The target is a hemerythrin domain-containing protein from Sphingobium.

Target sequence: MDIDELRRQHADVIAIAEQLAEAVADDTQPRSVSALRWRLARLLLAHLAIEDDHFYPAMLARGNAAARATASRFQSEMGTLSAAFTRYMAAWTDPEIAAQWPRFCVETRAILAALGRRVEQENVLLYPLAPPDWHRRSRVLPSRTSA

Starting antibody Fv, with the heavy and light chains each numbered sequentially: VH: DVQLQESGPSLVKPSQTLSLTCSVTGDSILADEWSWIRKFPGNRLEYMGYVGYDGGTKYNPSLKSRISITRDTSKNQYYLDLNSVTTEDTATYYCANGNLEYWGQGTLVTVSA VL: DIVLTQSPATLSVTPGNSVSLSCRASQSVELDLHWYQQKSHESPRLLIKYATRRVSGIPSRFRGRGRGTRFRLSINSVETEDFGMYFCQQGMQDPKTFGGGTKLEIK

Predicted starting complex, target first:
């Protein structure tokens, strides 16, 4: 399990989320957002699948007591956010976005804020509790220029 | 720039239901989870519970079957109902977001005959 | 429930001096410990999140440290606006709980 890769996936998801937040900032001027929404959904759902299929099971099996308790809590809460995101994507088809742009903007900003707060919590509270050997993030070897 | 404002009665009789409203401005109520906290005389703070992103709730077990937290996304408001109150429920009630960063100003509710 | 014990209950200080407030958890909360200030007739104000991270707009004289069960909030060179109540709060285990508070008052 590679925590640095999970953190990179978080950064990628947040970067797309920020672009989408900018695109929906003006409630009065519809924008084409299909490409951004598709990219966000692909990156987020792939990341969540890695967490569900690999990260959480490994934390629950191999983590210490604090790590297992935290992972169990976060796993339970993630199901709620994932369901909310799925409903958001399904509800907002391109025709619905065009028909109700201001409401789409409000709901988009809401789900993006929820995602941002969750990513912060995982980075601060969850990922640091992973076993030490999962934190071998960099492929850069110790510098040998002086040696 | 999220702001929260509690409203509701300042006096409730024993055995009645305490009902409070939190009005949220500056962002959509869908953007967070929303909590109720109370502060008793003597400065003891108690976390009461929250309503989550999907409308699901979680409550402090100490309040169990007496508490209900609901929301109305069209009004950008969420609500506290606390049933069967006693004088021990006299407190200042605060609404707050899920990570307890933004708080309302608080409203004192006195439970008295 | 996780019990948070704050000490001292009251701390008298002359402005300009530095103080340290203690919060002890009955079991590990790792970094899920937060500090609040509450002045008379105001709502709680978040100062430090996740044990050490100052919230935007909080002066650098406030510093949090600790992990697990033992936490401290330091205030270097206390200013007159700093007087009031200080609470710690844990989010590790539901229900979230608060400490009993430390009153910081003018000596």
């Amino acid at each position: 399990m590679d925590i640095d890769e999970l953190r990179r996936q978080h950064a990628d998801v947040i970067a797309i989320a920020e672009q989408l937040a900018e695109a929906v900032a003006d409630d009065t001027q519809p924008r084409s957002v299909s490409a951004l929404r598709w990219r966000l959904a692909r990156l987020l759902l792939a990341h969540l699948a890695i967490e569900d299929d690999h990260f959480y099971p490994a934390m629950l099996a191999r983590g210490n007591a604090a790590a297992r308790a935290t992972a169990s809590r976060f796993q339970s809460e993630m199901g709620t956010l994932s369901a909310a995101f799925t409903r958001y994507m399904a509800a907002w088809t391109d025709p619905e976005i065009a028909a109700q742009w201001p409401r789409f903007c409000v709901e988009t900003r809401a789900i993006l804020a929820a995602l941002g707060r969750r990513v912060e919590q995982e980075n601060v509270l969850l990922y640091p509790l992973a076993p030490p050997d999962w934190h071998r993030r960099s492929r850069v070897l110790p510098s040998r220029t002086s040696a | 720039d999220v702001q929260l404002q509690e409203s509701g009665p300042s006096l409730v009789k024993p055995s009645q239901t305490l009902s409070l409203t939190c009005s949220v401005t500056g962002d959509s109520i869908l953007a967070d989870e929303w909590s109720w906290i109370r502060k008793f005389p003597g400065n003891r703070l108690e976390y009461m519970g929250y309503v989550g992103y999907d409308g699901g709730t979680k409550y402090n077990p100490s309040l169990k079957s007496r508490i209900s937290i609901t929301r109305d996304t069209s009004k950008n408001q969420y609500y506290l109902d606390l049933n069967s109150v006693t004088t021990e429920d006299t407190a200042t009630y605060y609404c707050a977001n899920g990570n307890l960063e933004y708080w309302g100003q608080g409203t004192l509710v006195t439970v008295s005959a | 429930d996780i019990v948070l014990t704050q000490s001292p209950a009251t701390l008298s200080v002359t402005p300009g001096n530095s103080v340290s407030l203690s919060c002890r958890a009955s079991q590990s909360v790792e970094l899920d410990l937060h500090w609040y200030q509450q002045k008379s007739h105001e709502s709680p104000r978040l100062l430090i999140k996740y044990a050490t991270r100052r919230v935007s707009g909080i002066p650098s004289r406030f510093r949090g440290r600790g992990r697990g069960t033992r936490f401290r909030l330091s205030i270097n060179s206390v200013e007159t606006e700093d007087f009031g109540m200080y609470f710690c709060q844990q989010g590790m285990q539901d229900p979230k709980t608060f400490g009993g508070g430390t009153k910081l008052e003018i000596k």

All structures and binding changes here are computed predictions, not lab measurements.

The first step is light D32T. In the starting design, this CDR-L1 aspartate forms a salt bridge with the target's Arg73 and rests against its Leu125. Predicted binding gives a large advantage to the starting design, which remains the current lead. With threonine in place, the antibody has no reliable modelled position on the target, so there are no new contacts to read. Threonine is uncharged and branches close to the backbone, and the likely problem is that it cannot replace the carboxylate that pairs with Arg73.

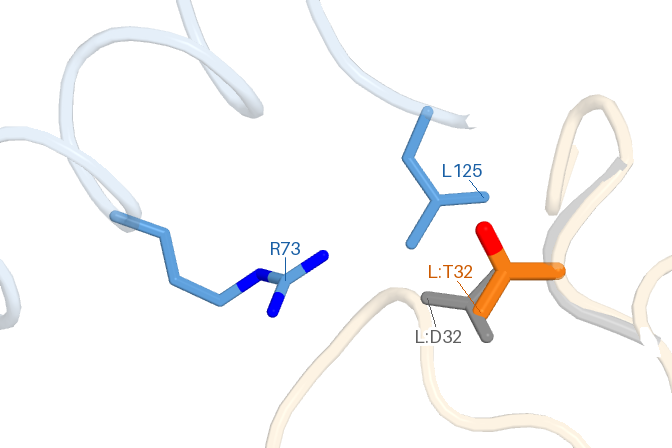
Light D32T laid onto the earlier design's pose near Arg73 and Leu125, with the old side chain in gray, the new one in orange and the target's residues in blue. Each close-up shows one of several predicted models, with close polar atoms joined by dashes; a bond that most other predictions lack is treated as absent in the text.

Next comes heavy D54S in CDR-H2, where the aspartate lies against the target's Thr80. The variant is predicted to bind about as well as the current lead, and the mutation is not kept. Serine makes no consistent contact with the target, which suggests that neither the charge here nor the touch on Thr80 contributes much.

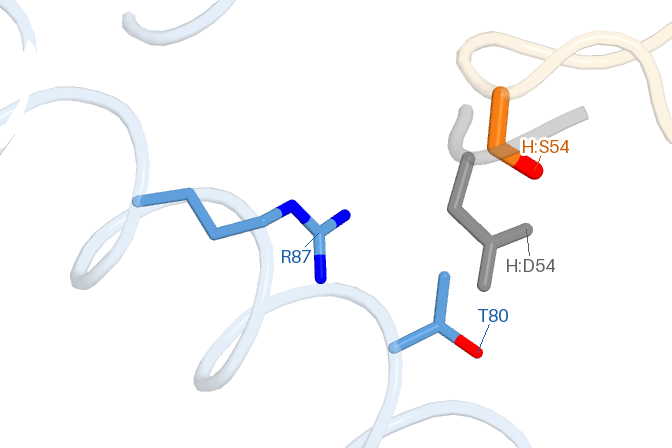
Heavy D54S, shown with the target's Thr80 and Arg87.

Heavy L30D puts a charge in place of a CDR-H1 leucine that only grazes the target's Ala110. Predicted affinity is similar, so the current lead stands. The aspartate brushes the target's Ala84 instead. Elsewhere, heavy Tyr53 leaves Ala114, and heavy Glu33 ends up near the target's Glu77, another negative charge. A large hydrophobic side chain appears unnecessary at this peripheral spot.

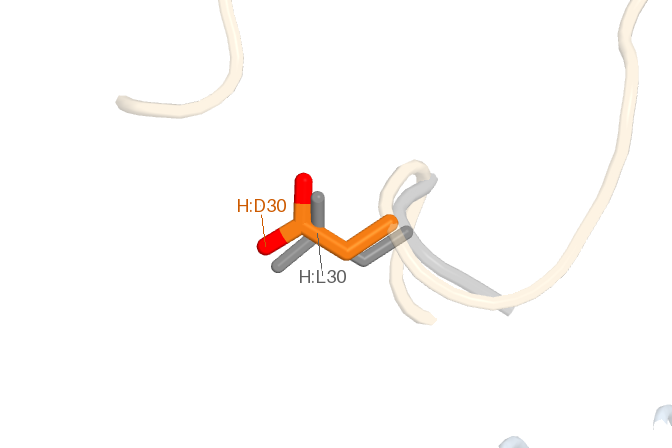
Heavy L30D, with the old binder laid onto the new pose and no target residue close enough to draw.

Light D32P returns to the aspartate that pairs with the target's Arg73 and touches Leu125. The predicted effect on binding is strongly unfavorable, and the mutation is dropped. Once again, no trustworthy pose emerges. Proline may distort the loop, but threonine costs heavily too, so the simplest explanation is what they share: both remove the negative charge facing Arg73.

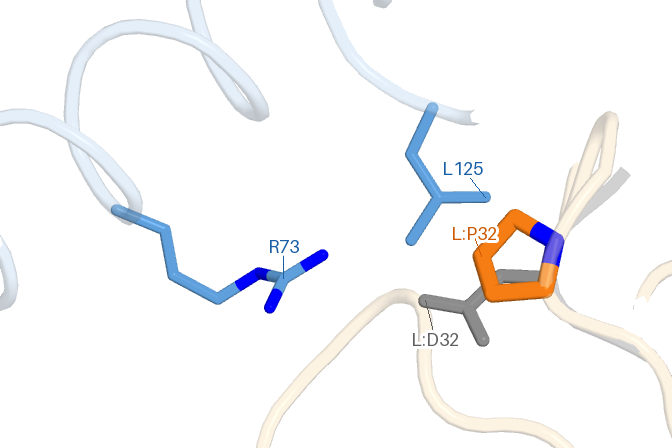
Light D32P laid onto the earlier design's pose, with the target's Arg73 and Leu125.

Heavy L30S swaps the leucine at the fringe of the target's Ala110 for a small polar residue. In predicted binding the advantage goes to the variant, which becomes the current lead. Serine only skims the target's Ala84, much as aspartate does, and light Arg53 loses its contact with Val124. These contacts don't explain the gain. A small, uncharged residue may suit the loop better than either leucine or aspartate, but that is a guess.

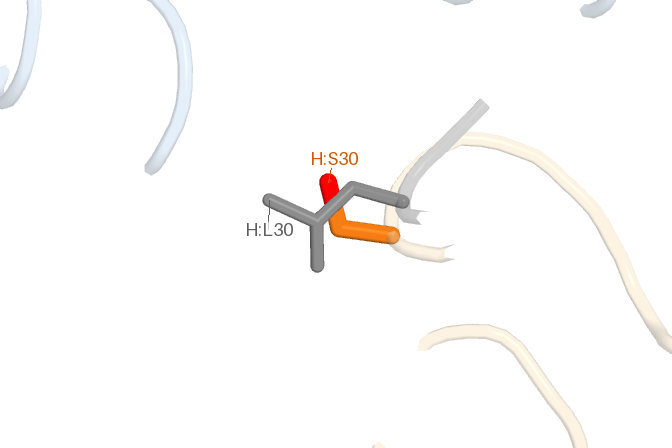
Heavy L30S, with the old binder laid onto the new pose and no target residue near enough to be shown.

One position along, heavy A31F enlarges an alanine that sits against the target's Ala110 and Ile111. This variant is predicted to bind better, and it takes over as the current lead, carrying Ser30 with it. The phenylalanine keeps those contacts and extends to Ala84, Tyr88 and Glu107, while its backbone hydrogen-bonds to Arg117. Light Arg53 regains Val124. On the heavy chain, Tyr53 gives up its contact with Ala84 and a backbone hydrogen bond to Arg87, and Asp54 leaves Thr80.

The ring probably outweighs those losses by covering a largely hydrophobic patch that alanine is too short to span. Alanines on a helix leave room above them, and an aromatic ring can use that room while leaning on bulkier neighbors such as Tyr88 and Ile111.

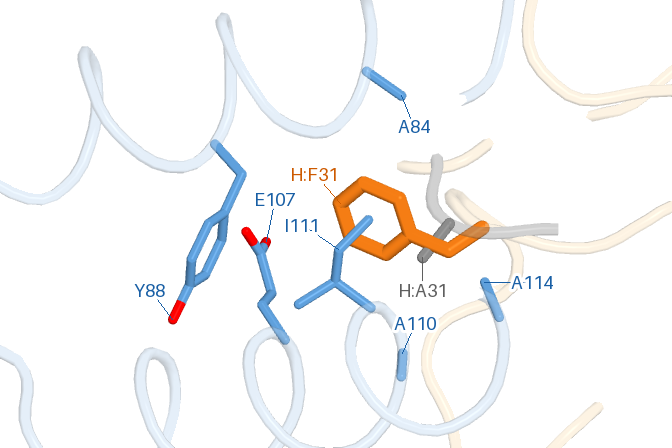
Heavy A31F among the target's Ala84, Tyr88, Glu107, Ala110, Ile111 and Ala114.

Light L31K changes a CDR-L1 leucine that makes only glancing contact with the target's Val124 and Leu125. Modelled affinity is much the same, and the current lead is unchanged. Lysine still brushes Leu125, and light Glu30 settles against Leu129. The position seems exposed enough to take a charge, with neither side chain burying much of the hydrophobic surface nearby.

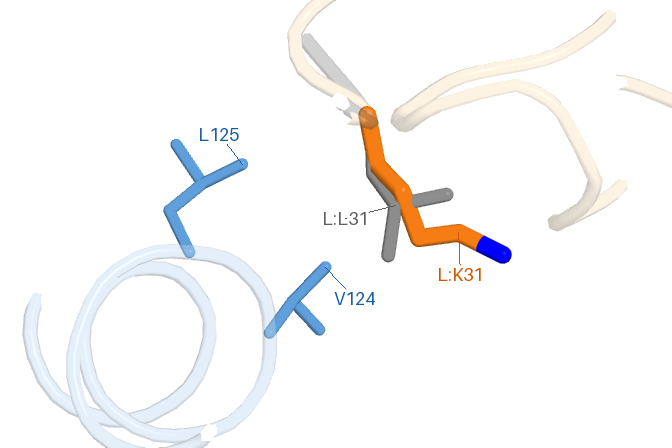
Light L31K beside the target's Val124 and Leu125.

Heavy E33M replaces a CDR-H1 glutamate that lies close to the target's Glu77, negative charge against negative charge. The predicted effect on binding is favorable, and the mutation joins Ser30 and Phe31 in the current lead. Methionine packs against Glu77. It is about as long and flexible as glutamate but neutral, so it plausibly turns a repulsion into a useful contact.

The surrounding interface shifts too. Heavy Ser28 gains a hydrogen bond to Glu107 as heavy Phe31 moves off that residue. Light Glu30 meets Leu129, and the backbone of light Gly91 hydrogen-bonds to Arg73, while light Lys49 loses its packing against Glu120 and light Arg53 loses a salt bridge to it. Some of the gain may come from these adjustments.

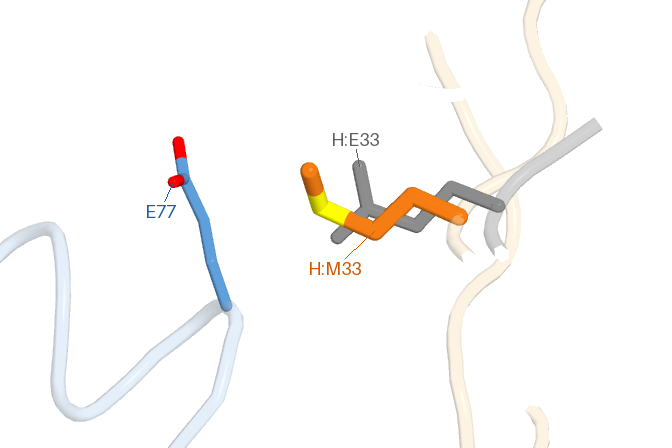
Heavy E33M next to the target's Glu77.

Heavy D32I alters the residue between Phe31 and Met33, an aspartate that lies against the target's Arg117 and forms a salt bridge with it. The current lead has the advantage in predicted binding, so the aspartate stays. Isoleucine finds no lasting contact, and the backbone hydrogen bond from heavy Phe31 to Arg117 disappears as well. Although hydrophobic residues do well on either side, this position faces a positive charge and appears to need a partner for it.

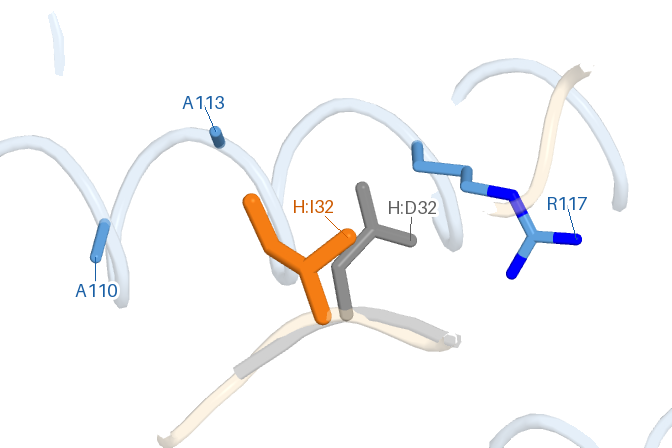
Heavy D32I, shown with the target's Ala110, Ala113 and Arg117.

Light D94E lengthens a CDR-L3 aspartate that also sits near the target's Glu77. The variant is expected to bind no differently, and it is set aside. Glutamate leaves the like charges close together, while light Arg53 recovers its salt bridge with Glu120. Because one acid replaces another, this step says little about what removing the charge would do.

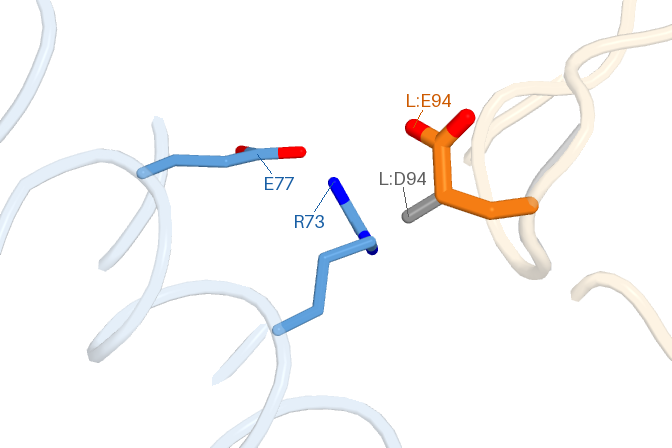
Light D94E near the target's Arg73 and Glu77.

Heavy F31S puts serine in place of the ring that spans the target's Ala84, Tyr88, Ala110 and Ile111. Predicted affinity is far lower, and the current lead keeps its phenylalanine. Serine holds on to Ala110 and the backbone hydrogen bond to Arg117, but the rest of the patch is uncovered, and heavy Ser28 loses its bond to Glu107. Since the backbone bond survives, the value of this position most likely lies in the side chain. Both small residues tried here, alanine and serine, trail the aromatic one.

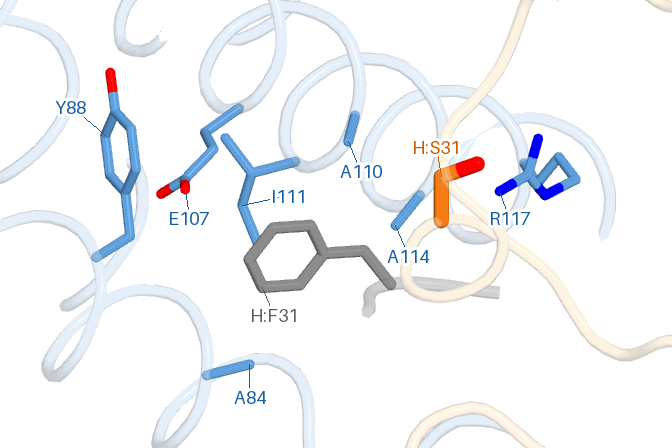
Heavy F31S with the target's Ala84, Tyr88, Glu107, Ala110, Ile111, Ala114 and Arg117.

Heavy Y53P removes a CDR-H2 tyrosine that rests on the target's Glu77 and Ala114. The predicted effect on binding is negligible, and the mutation is not carried forward. Proline contacts Met78 instead. Heavy Tyr50 now hydrogen-bonds to Ser76 and lies against Glu77, and light Arg53 pairs with Glu120. Meanwhile, the hydrogen bonds from heavy Ser28 to Glu107 and from the heavy Phe31 backbone to Arg117 are lost. The gains and losses may simply cancel, leaving this tyrosine more replaceable than its size suggests.

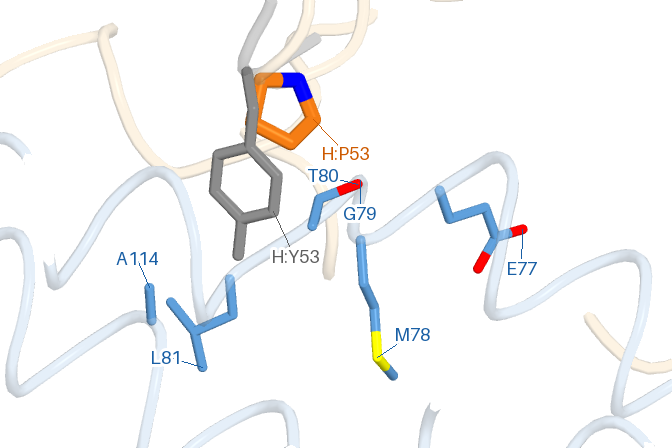
Heavy Y53P alongside the target's Glu77, Met78, Gly79, Thr80, Leu81 and Ala114.

Heavy Y50E changes another CDR-H2 tyrosine, one that just reaches the target's Ser76 and Glu77. Here the predicted advantage belongs to the current lead, and the tyrosine is retained. The new glutamate sits close to Glu77, and heavy Ser28 loses its bond to Glu107. Heavy Lys58 gains a salt bridge with Glu77, light Lys49 packs against Glu120 and light Arg53 pairs with it, but these apparently do not compensate. The likely cost is the same kind of repulsion that heavy E33M removes.

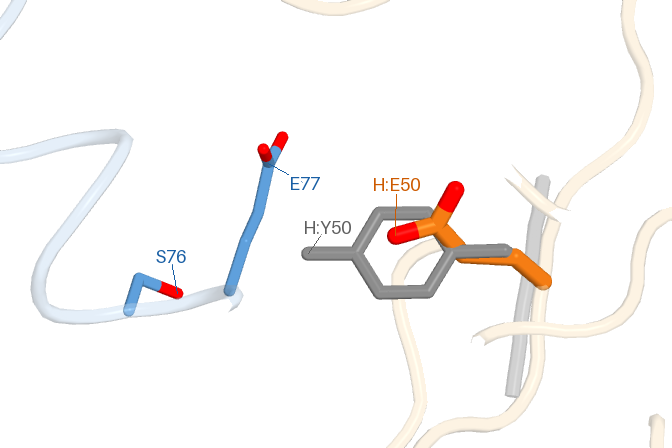
Heavy Y50E beside the target's Ser76 and Glu77.

Light G91S adds a small side chain to a CDR-L3 glycine whose backbone hydrogen-bonds to the target's Arg73. The variant is predicted to bind much as before, so the current lead holds. Serine makes the same bond and adds no contact, as might be expected when the interaction runs through the main chain.

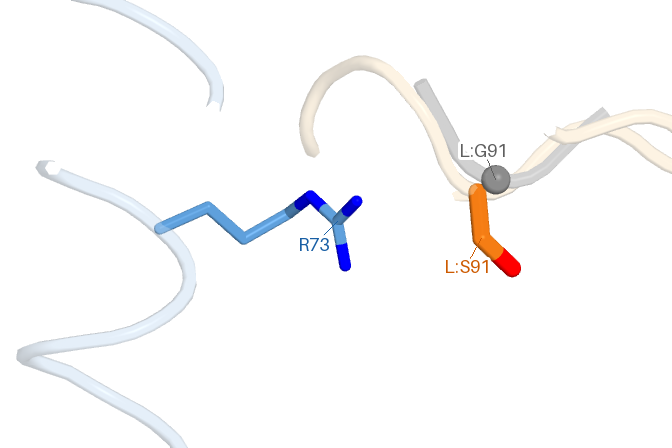
Light G91S next to the target's Arg73.

Light G91W puts a much larger side chain on that same glycine, with its backbone bond to the target's Arg73. Computed affinity is similar, and the mutation is not adopted. Tryptophan keeps the bond and packs against Arg73, but neighboring light Met92 loses its own backbone bond to that arginine. The trade seems to be roughly even, and the position tolerates small and large residues alike.

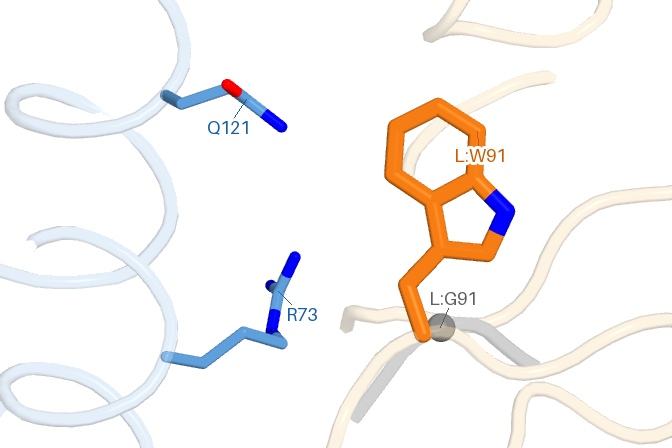
Light G91W with the target's Arg73 and Gln121.

The best design overall is therefore heavy L30S/A31F/E33M, with every mutation in CDR-H1 and the light chain unchanged. It is predicted to bind far better than the starting antibody, and its interface is modelled with confidence.

Final sequence: VH: DVQLQESGPSLVKPSQTLSLTCSVTGDSISFDMWSWIRKFPGNRLEYMGYVGYDGGTKYNPSLKSRISITRDTSKNQYYLDLNSVTTEDTATYYCANGNLEYWGQGTLVTVSA VL: DIVLTQSPATLSVTPGNSVSLSCRASQSVELDLHWYQQKSHESPRLLIKYATRRVSGIPSRFRGRGRGTRFRLSINSVETEDFGMYFCQQGMQDPKTFGGGTKLEIK

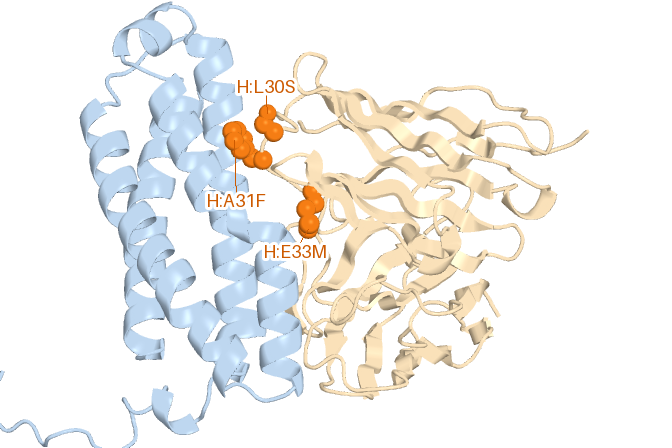
The whole final complex, with the target in pale blue, the binder in pale orange and the side chains that differ from the start as orange spheres.

The predictions favor a binder that gives the target's Arg73 and Arg117 acidic partners and covers the hydrophobic patch formed by Ala84, Tyr88, Ala110 and Ile111. In this antibody, that means aspartate at light 32, aspartate at heavy 32 and a large aromatic side chain at heavy 31. Facing the target's Glu77, they favor neutral residues, with methionine at heavy 33 and tyrosine at heavy 50. Serine is preferred at heavy 30, for reasons the contacts leave open.

Light Tyr50 also lies across the target's Glu120, Val124 and Leu125, and light Lys49 pairs with Glu120, though neither is tested by mutation. Heavy 53 and 54 and light 31, 91 and 94 accept the substitutions tried with little predicted change. The moves the predictions disfavor are removing either arginine's aspartate partner, shrinking heavy Phe31, and placing a negative charge at heavy 33 or 50, next to Glu77.